# Substitutions in an antibody Fv designed against ribosomal protein L29

Target, 50S ribosomal protein L29 from Gluconobacter: MMSRELKELETARSEMREVRDFLKRADVKAALSGLNSDALFEVTFRASRSIVRINNVIERQQQLETA

Starting Fv: VH: QVQLVQSGAEVKKPGASVKVSCKASGYTFDDYYIHWVRQAPGQGLEWVGWISPDFGITFYAQKFRGRVTMTRDTSISTAYMELSRLRSDDTAVYYCARLELTDYSSFLAYWGRGTLVTVSS VL: QAVLTQPPSVSGAPGQRVTISCTGSSSNIGKGYDVHWYQQLPGTAPKLLIYGNNERPSGVPDRFSGSKSGTSASLAITGLQAEDEADYYCQSSDRNIRILVFGGGTQLTVL

Backbone model:
Amino acid sequence: MMSRELKELETARSEMREVRDFLKRADVKAALSGLNSDALFEVTFRASRSIVRINNVIERQQQLETA
Amino acid sequence: QVQLVQSGAEVKKPGASVKVSCKASGYTFDDYYIHWVRQAPGQGLEWVGWISPDFGITFYAQKFRGRVTMTRDTSISTAYMELSRLRSDDTAVYYCARLELTDYSSFLAYWGRGTLVTVSS
Amino acid sequence: QAVLTQPPSVSGAPGQRVTISCTGSSSNIGKGYDVHWYQQLPGTAPKLLIYGNNERPSGVPDRFSGSKSGTSASLAITGLQAEDEADYYCQSSDRNIRILVFGGGTQLTVL
Repeated sequence: MMSRELKELETARSEMREVRDFLKRADVKAALSGLNSDALFEVTFRASRSIVRINNVIERQQQLETA
Repeated sequence: QVQLVQSGAEVKKPGASVKVSCKASGYTFDDYYIHWVRQAPGQGLEWVGWISPDFGITFYAQKFRGRVTMTRDTSISTAYMELSRLRSDDTAVYYCARLELTDYSSFLAYWGRGTLVTVSS
Repeated sequence: QAVLTQPPSVSGAPGQRVTISCTGSSSNIGKGYDVHWYQQLPGTAPKLLIYGNNERPSGVPDRFSGSKSGTSASLAITGLQAEDEADYYCQSSDRNIRILVFGGGTQLTVL
């Protein structure tokens, strides 16, 4: 049985993956690149970093709940 | 059980190119950056660069720009590093590793076993 | 030349305490980036030993510890054992979280 905490974390991860999918669109990438030389990189890096952080929290919570 | 399985040793002549593969398993490949680090015989660790598997965006250490190309195939969870115009001082073990990120930390928790690339005439 | 400076070698007897320094600058450790440590046993890939200055991954004994102050970091090994004979590397970020830099490595000999 999945805890409320794990369900909330998995939902957050799913939403961030949707943001990542939006950022993969060619028109979105072009628009971000047109703003300045670092915009595309900075936004995509932060999206990826957020997913990694959520994954780390999920892993820790899973270990605690299966002890 | 995160695993990074690398392709086998390569022997190359100067001027050639080499392409090393790194197949990931045990996690969502698209979620994590893959870094490449090399180590010449008897020498220290040298960072080569990284690729974001989901975007295909790359960042190379200055020393390798113009000679290294990092790619991936997300359908088989595999990252690649290609180094061109090889010279004898490119002889090294090439590692792939998965990046862990926090606000102030970038570190490599999971490493492949390495791929020896030997460049000899 | 390594961006982070480590002594090339250190040694100690079984049971002793040794430390390995990692000296950086204002563009890396001094910019607030964390320091991580890797152990490399002969003929093997590096293995994460310490991350986030002082955190131990699961399976790493508490006789390994890390610290950071100013532009420098230190790895301490207490209760030294023969199996600790390895190369040790510090690692941080330089100028930017995205750019990784390694120390030159320290060869630990257990006498």

The site is helical. Target F41, F45, I51 and V52 offer nonpolar surface, while R17, R20, R46, R49 and R53 supply positive charge, and E42 and E59 negative charge.

Binder residues are labelled heavy or light, and unlabelled residues belong to the target. Numbering runs sequentially along each chain. No experiments stand behind these structures or binding outcomes; all are predictions.

## Heavy W50L

In the starting design, the current lead, heavy W50 rests against F41. Basically, leucine leaves predicted binding where it was. It still reaches F41, and heavy Y33 joins it there, perhaps making up for the smaller side chain.

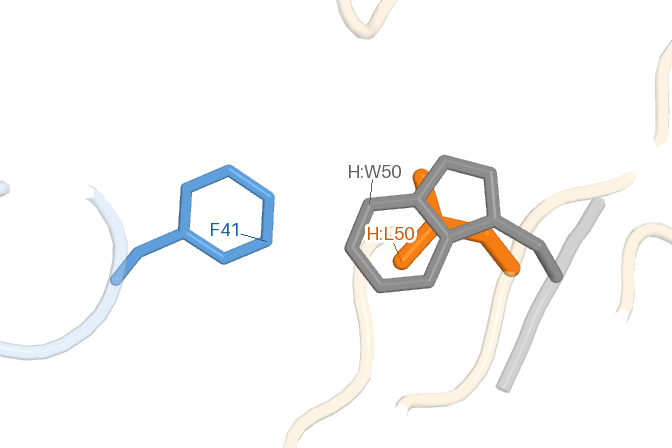
Heavy W50L beside F41, with the old side chain gray, the new one orange and the target blue. The close-ups each come from a single predicted structure, whose polar contacts are dashed; some don't hold up in repeat predictions, and the text doesn't count them.

## Heavy L101Q

Heavy L101, in CDR-H3, lies against F45 and R49. The glutamine candidate is a comparable predicted hit to the current lead, which stays. Both contacts persist, suggesting that they do not need a purely nonpolar side chain.

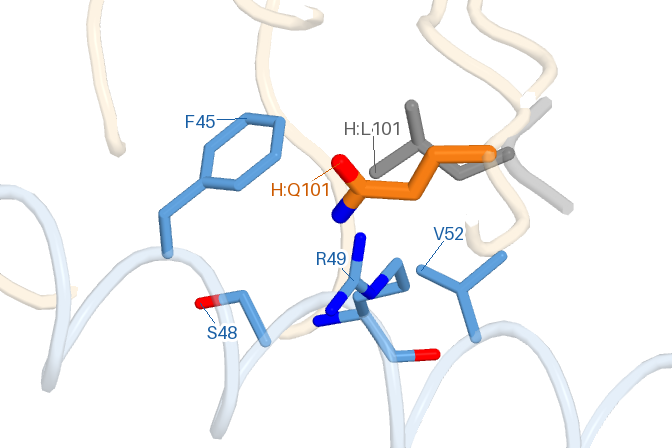
Heavy L101Q with F45, S48, R49 and V52.

## Heavy D31S

Heavy D31, in CDR-H1, forms salt bridges with R17 and R20, touches I51 and hydrogen-bonds to N55. In silico, serine should lower affinity. No reliable pose emerges, but losing the charge that pairs with the arginines is a likely cause.

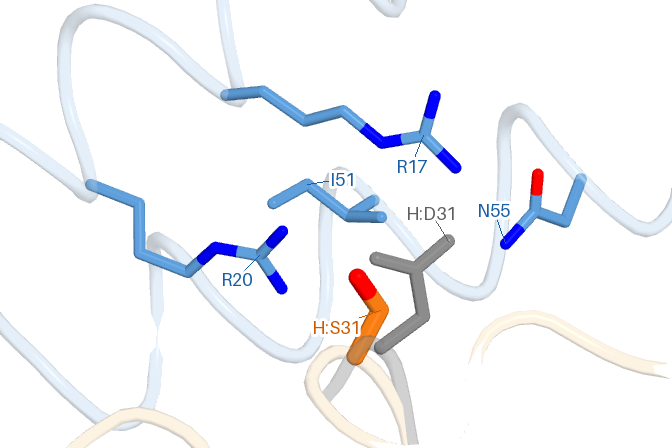
Heavy D31S laid onto the current lead's pose, with R17, R20, I51 and N55.

## Heavy I57P and heavy L101Q

Heavy I57, in CDR-H2, touches T44, and heavy L101 meets F45 and R49. With both substitutions installed, the candidate is expected to be an inferior binder. Its placement is uncertain. Since heavy L101Q alone is neutral, suspicion falls on the proline, which may distort the loop.

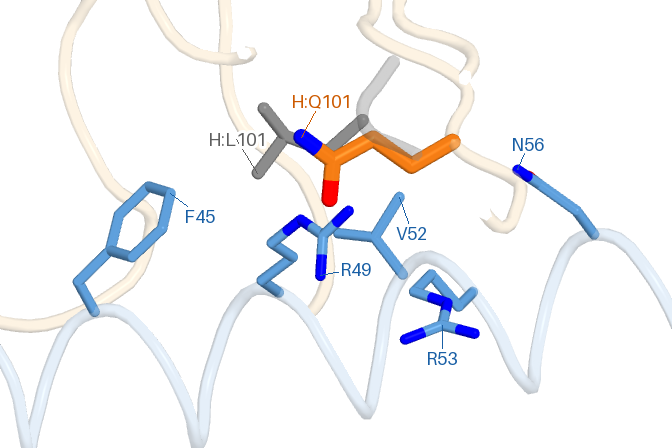
Heavy L101Q with F45, R49, V52, R53 and N56.

## Heavy D31L and light R98I

Heavy D31 pairs with R17 and R20, while light R98, in CDR-L3, pairs with E42 and leans on F41 and F45. Status of this candidate: predicted affinity greatly diminished. The binding geometry is unresolved. Removing salt bridges from both chains could explain the drop, though each substitution's share is unknown.

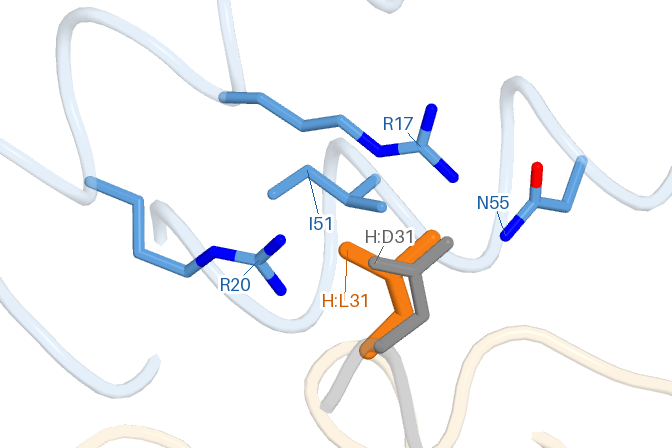
Heavy D31L laid onto the current lead's pose, with R17, R20, I51 and N55.

## Heavy T102E

Heavy T102, in CDR-H3, only grazes R49. Basically, glutamate moves computed binding neither up nor down, and it is not kept. It makes no lasting target contact, so the added charge apparently finds no partner.

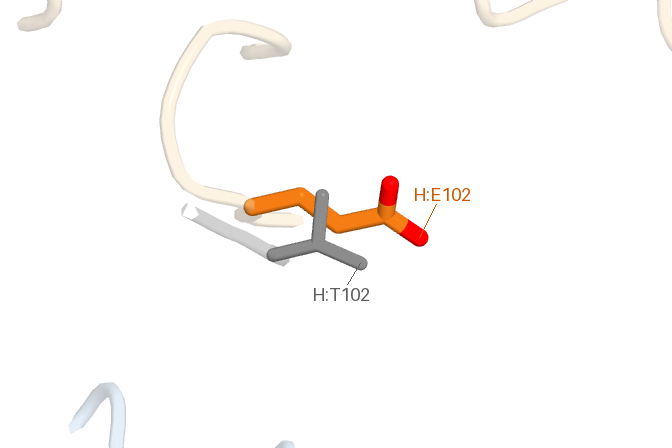
Heavy T102E, with no target residue close enough to draw.

## Heavy D30L and heavy F55Y

Heavy D30 has a backbone hydrogen bond to R20, and heavy F55, in CDR-H2, nestles among R20, L23, K24 and T44. This candidate is a weaker predicted hit than the current lead. Without a dependable pose, contacts cannot explain why; the lost charge or the added hydroxyl could be responsible.

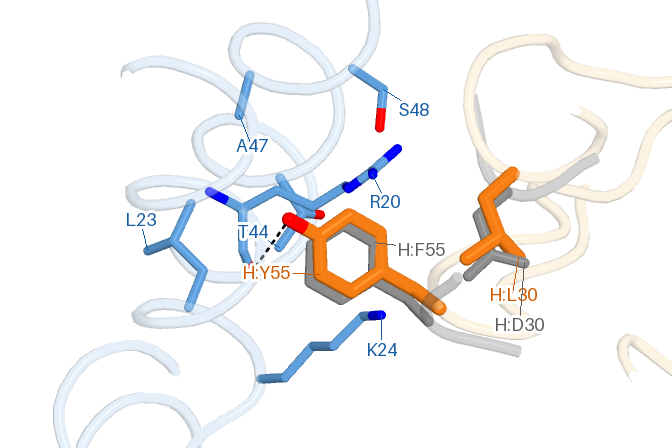
Heavy F55Y and heavy D30L with R20, L23, K24 and T44.

## Heavy Y32F

Heavy Y32, in CDR-H1, contacts V52 and N55, hydrogen-bonding to the latter. In silico, phenylalanine should raise affinity sharply, and this candidate becomes the current lead.

The ring stays against N55 without the hydrogen bond. Heavy Y33 gains V52 and a hydrogen bond to the F45 backbone, and heavy W50 reaches F45 as heavy L101 and light I97 leave it. Removing the hydroxyl seems to let the neighboring aromatics settle more favorably.

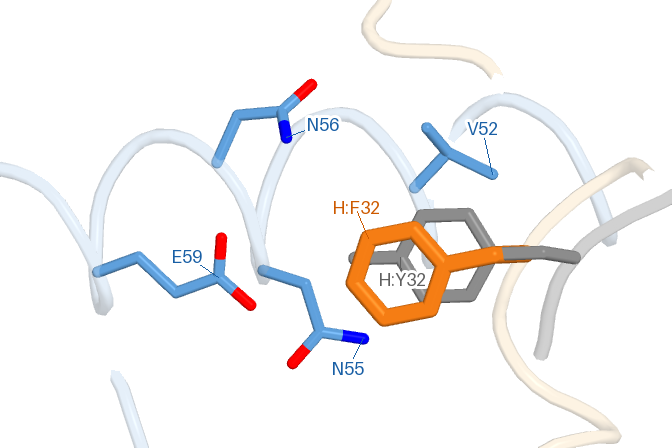
Heavy Y32F with V52, N55, N56 and E59.

## Heavy F55L and light Y51T

Heavy F55 sits among R20, L23, K24 and T44, while light Y51, in the framework, brushes R60. With both replaced, the candidate is predicted to be a far inferior binder. It has no trustworthy pose. Losing the well-packed heavy F55 ring is a plausible cause, but a framework effect cannot be excluded.

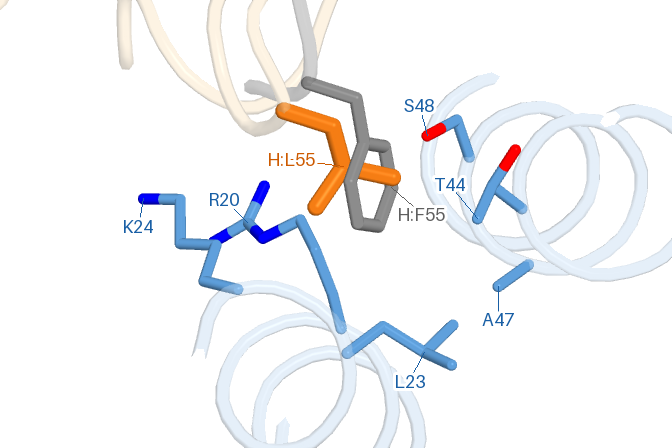
Heavy F55L with R20, L23, K24 and T44.

## Heavy Y33D and heavy L101N

Heavy Y33 covers F45, S48, R49 and V52 and bonds to the F45 backbone. Heavy L101 touches R49 and R53, with a backbone hydrogen bond to N56. Status of the pair: modelled affinity far below the current lead's.

Heavy D33 merely skims S48 and V52, whereas heavy N101 keeps the leucine's contacts and adds V52. This hints that the missing ring matters more, although neither substitution is tested alone.

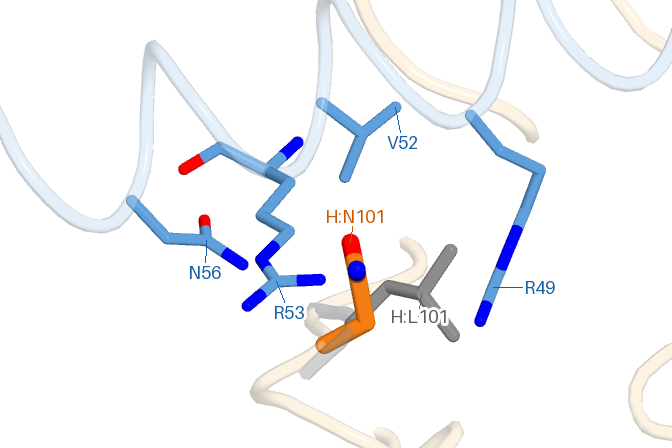
Heavy L101N with R49, V52, R53 and N56.

## Heavy E100N

Heavy E100, in CDR-H3, hydrogen-bonds to N56 but sits near the like-charged E59. Basically, asparagine pushes predicted binding downward. It hardly reaches V52 and N56, and heavy L101 loses R53. Those losses appear to outweigh any relief from repulsion.

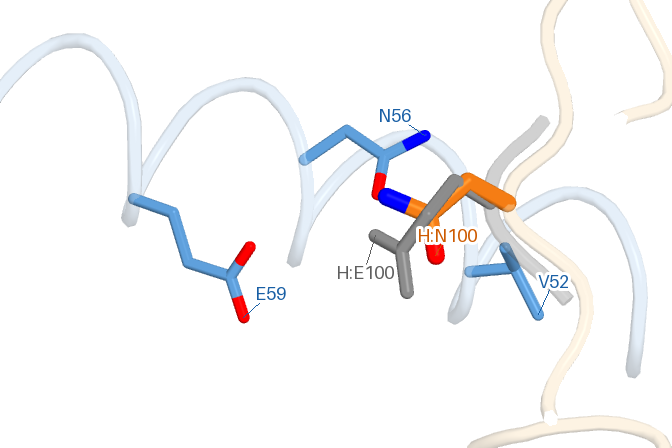
Heavy E100N with V52, N56 and E59.

## Heavy R98H

Heavy R98, at the base of CDR-H3, forms a salt bridge with E59. The histidine candidate is a much weaker computed hit than the current lead. Shorter and mostly uncharged, histidine holds no stable target contact, and heavy L101 loses R53. The broken salt bridge is the likely cause.

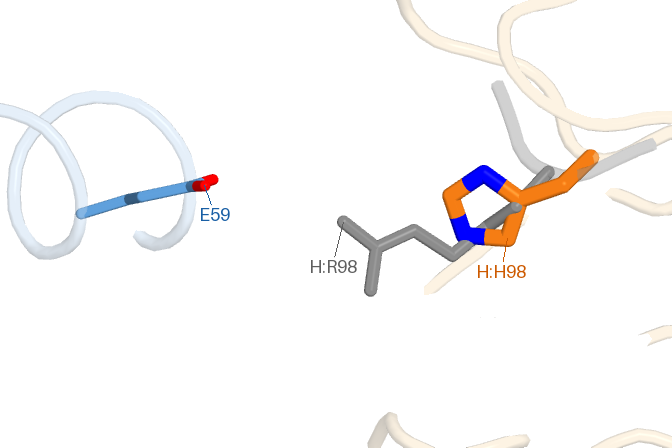
Heavy R98H with E59.

## Heavy D30E and heavy F107M

Heavy D30 makes a backbone hydrogen bond to R20, while heavy F107, in CDR-H3, has no persistent target contact. In silico, the pair should lower affinity. Heavy E30 keeps the bond and forms a salt bridge with K24, and heavy M107 remains unengaged, so the contacts do not explain the decline.

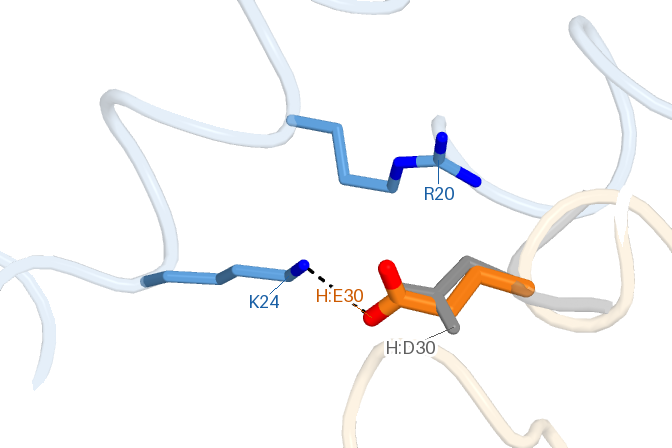
Heavy D30E with R20 and K24.

## Heavy E100S and light I97E

Heavy E100 bonds to N56 near E59, and light I97, in CDR-L3, just brushes R49. With both substitutions installed, the candidate is predicted to be a superior binder and becomes the current lead.

Light E97 forms salt bridges with R46, R49 and R53, while heavy S100 only grazes N56. Heavy D103 trades its R53 salt bridge for a backbone hydrogen bond, and heavy F59 reaches F41. An acid among the arginines plausibly outweighs the lost N56 bond, but the two effects are not separated.

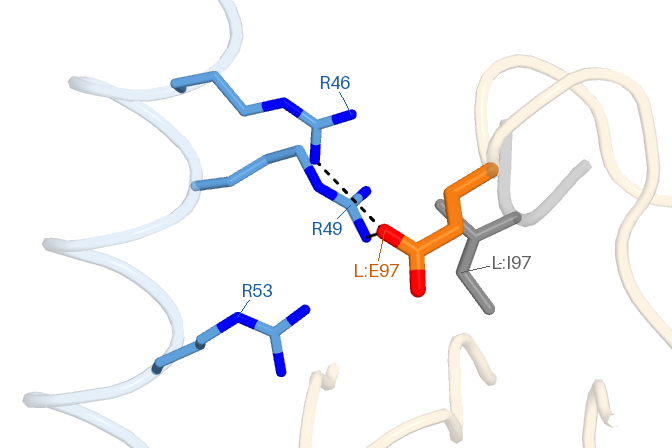
Light I97E with R46, R49 and R53.

## Heavy Y33F and heavy I57N

Heavy Y33 lies across F45, S48, R49 and V52, bonding to the F45 backbone, and heavy I57 touches F41 and T44. Status of this candidate: predicted affinity improved, making it the current lead.

Heavy F33 keeps the packing without the bond. Heavy N57 retains F41 and hydrogen-bonds to T44, and heavy S52 gains a bond to S48. Heavy D30 loses a salt bridge with K24, and heavy F59 leaves F41. A better polar match to the target's hydroxyls may help, though either substitution could account for the gain.

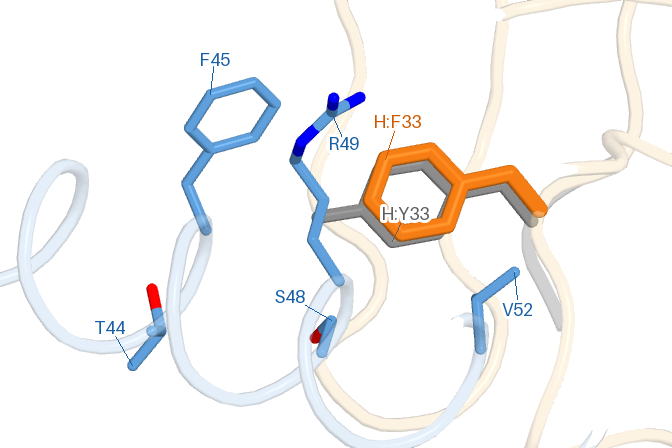
Heavy Y33F with T44, F45, S48, R49 and V52.

## Heavy F55T

Heavy F55 fits against R20, L23, K24 and T44. Basically, threonine drives expected binding down. Of those contacts only T44 remains, and heavy S52 and heavy N57 lose their hydrogen bonds to S48 and T44. The ring probably both fills this patch and steadies CDR-H2.

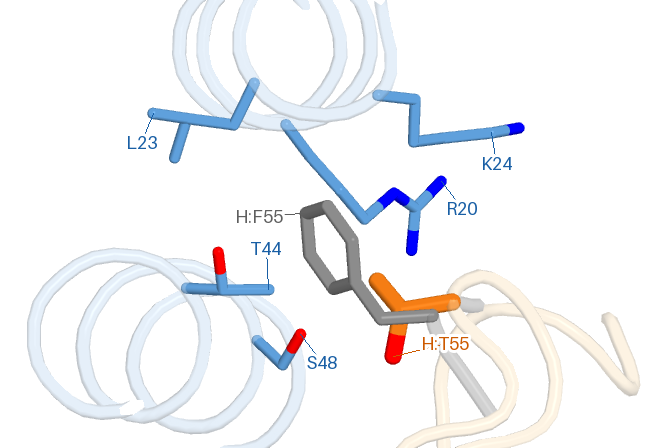
Heavy F55T with R20, L23, K24, T44 and S48.

## Light R98K

Light R98 pairs with E42 and touches F45, close to the like-charged R46. The lysine candidate is a comparable modelled hit, so the current lead stands. Lysine keeps the salt bridge and contacts F41 and F45, suggesting that either long, positive side chain serves.

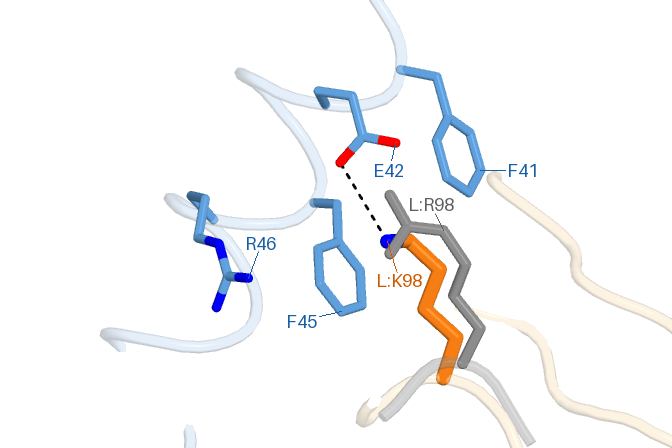
Light R98K with F41, E42, F45 and R46.

## Heavy D31I and heavy L101Y

Heavy D31 engages R17, R20, I51 and N55, while heavy L101 contacts R49, V52, R53 and N56. In silico, these substitutions should lower affinity severely.

The pose shifts: heavy I31 touches only V52, and heavy Y101 rests on F45, R49 and V52. Heavy D30, heavy F32 and heavy F33 lose contacts with R20, N55 and S48, respectively. The missing charge may unseat CDR-H1, and the bulkier tyrosine could contribute.

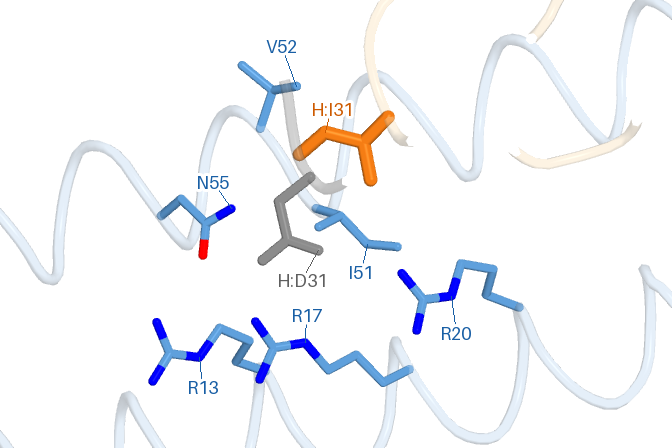
Heavy D31I with R13, R17, R20, I51, V52 and N55.

## The design with heavy Y32F, Y33F, I57N and E100S and light I97E

The best design overall carries these five substitutions. It is predicted to bind far better than the start, with a confidently modelled interface.

Final Fv: VH: QVQLVQSGAEVKKPGASVKVSCKASGYTFDDFFIHWVRQAPGQGLEWVGWISPDFGNTFYAQKFRGRVTMTRDTSISTAYMELSRLRSDDTAVYYCARLSLTDYSSFLAYWGRGTLVTVSS VL: QAVLTQPPSVSGAPGQRVTISCTGSSSNIGKGYDVHWYQQLPGTAPKLLIYGNNERPSGVPDRFSGSKSGTSASLAITGLQAEDEADYYCQSSDRNERILVFGGGTQLTVL

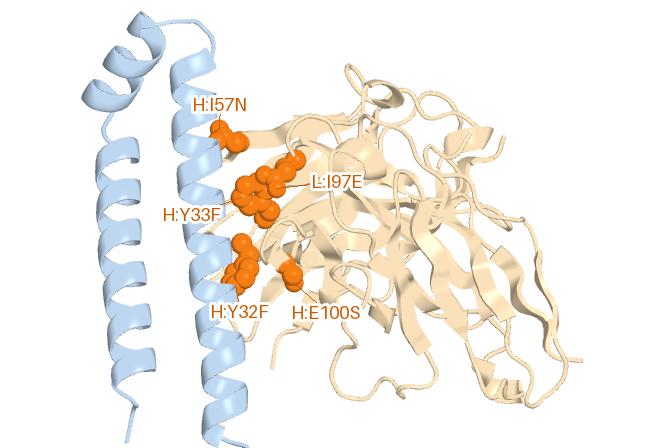
The whole final complex, with the target pale blue, the binder pale orange and side chains that differ from the start as orange spheres.

## What this target wants from a binder

The predictions favor charges placed directly against their partners: heavy D31 at R17 and R20, heavy R98 at E59, and light E97, introduced alongside heavy S100, at R46 and R49. Light position 98 accepts arginine or lysine opposite E42.

They also favor phenylalanine at heavy 32 against V52 and N55, an aromatic ring at heavy 33 across F45 to V52, and phenylalanine at heavy 55 beside L23. Heavy N57, tested together with heavy F33, offers T44 a polar partner. In the starting design, heavy 50 tolerates leucine and heavy 101 glutamine.

The computed results argue against neutralizing heavy D31 or heavy R98, shrinking heavy F55 and, more tentatively, removing the ring at heavy 33 or placing proline at heavy 57. An added acid that reaches no arginine, as at heavy 102, brings no predicted benefit.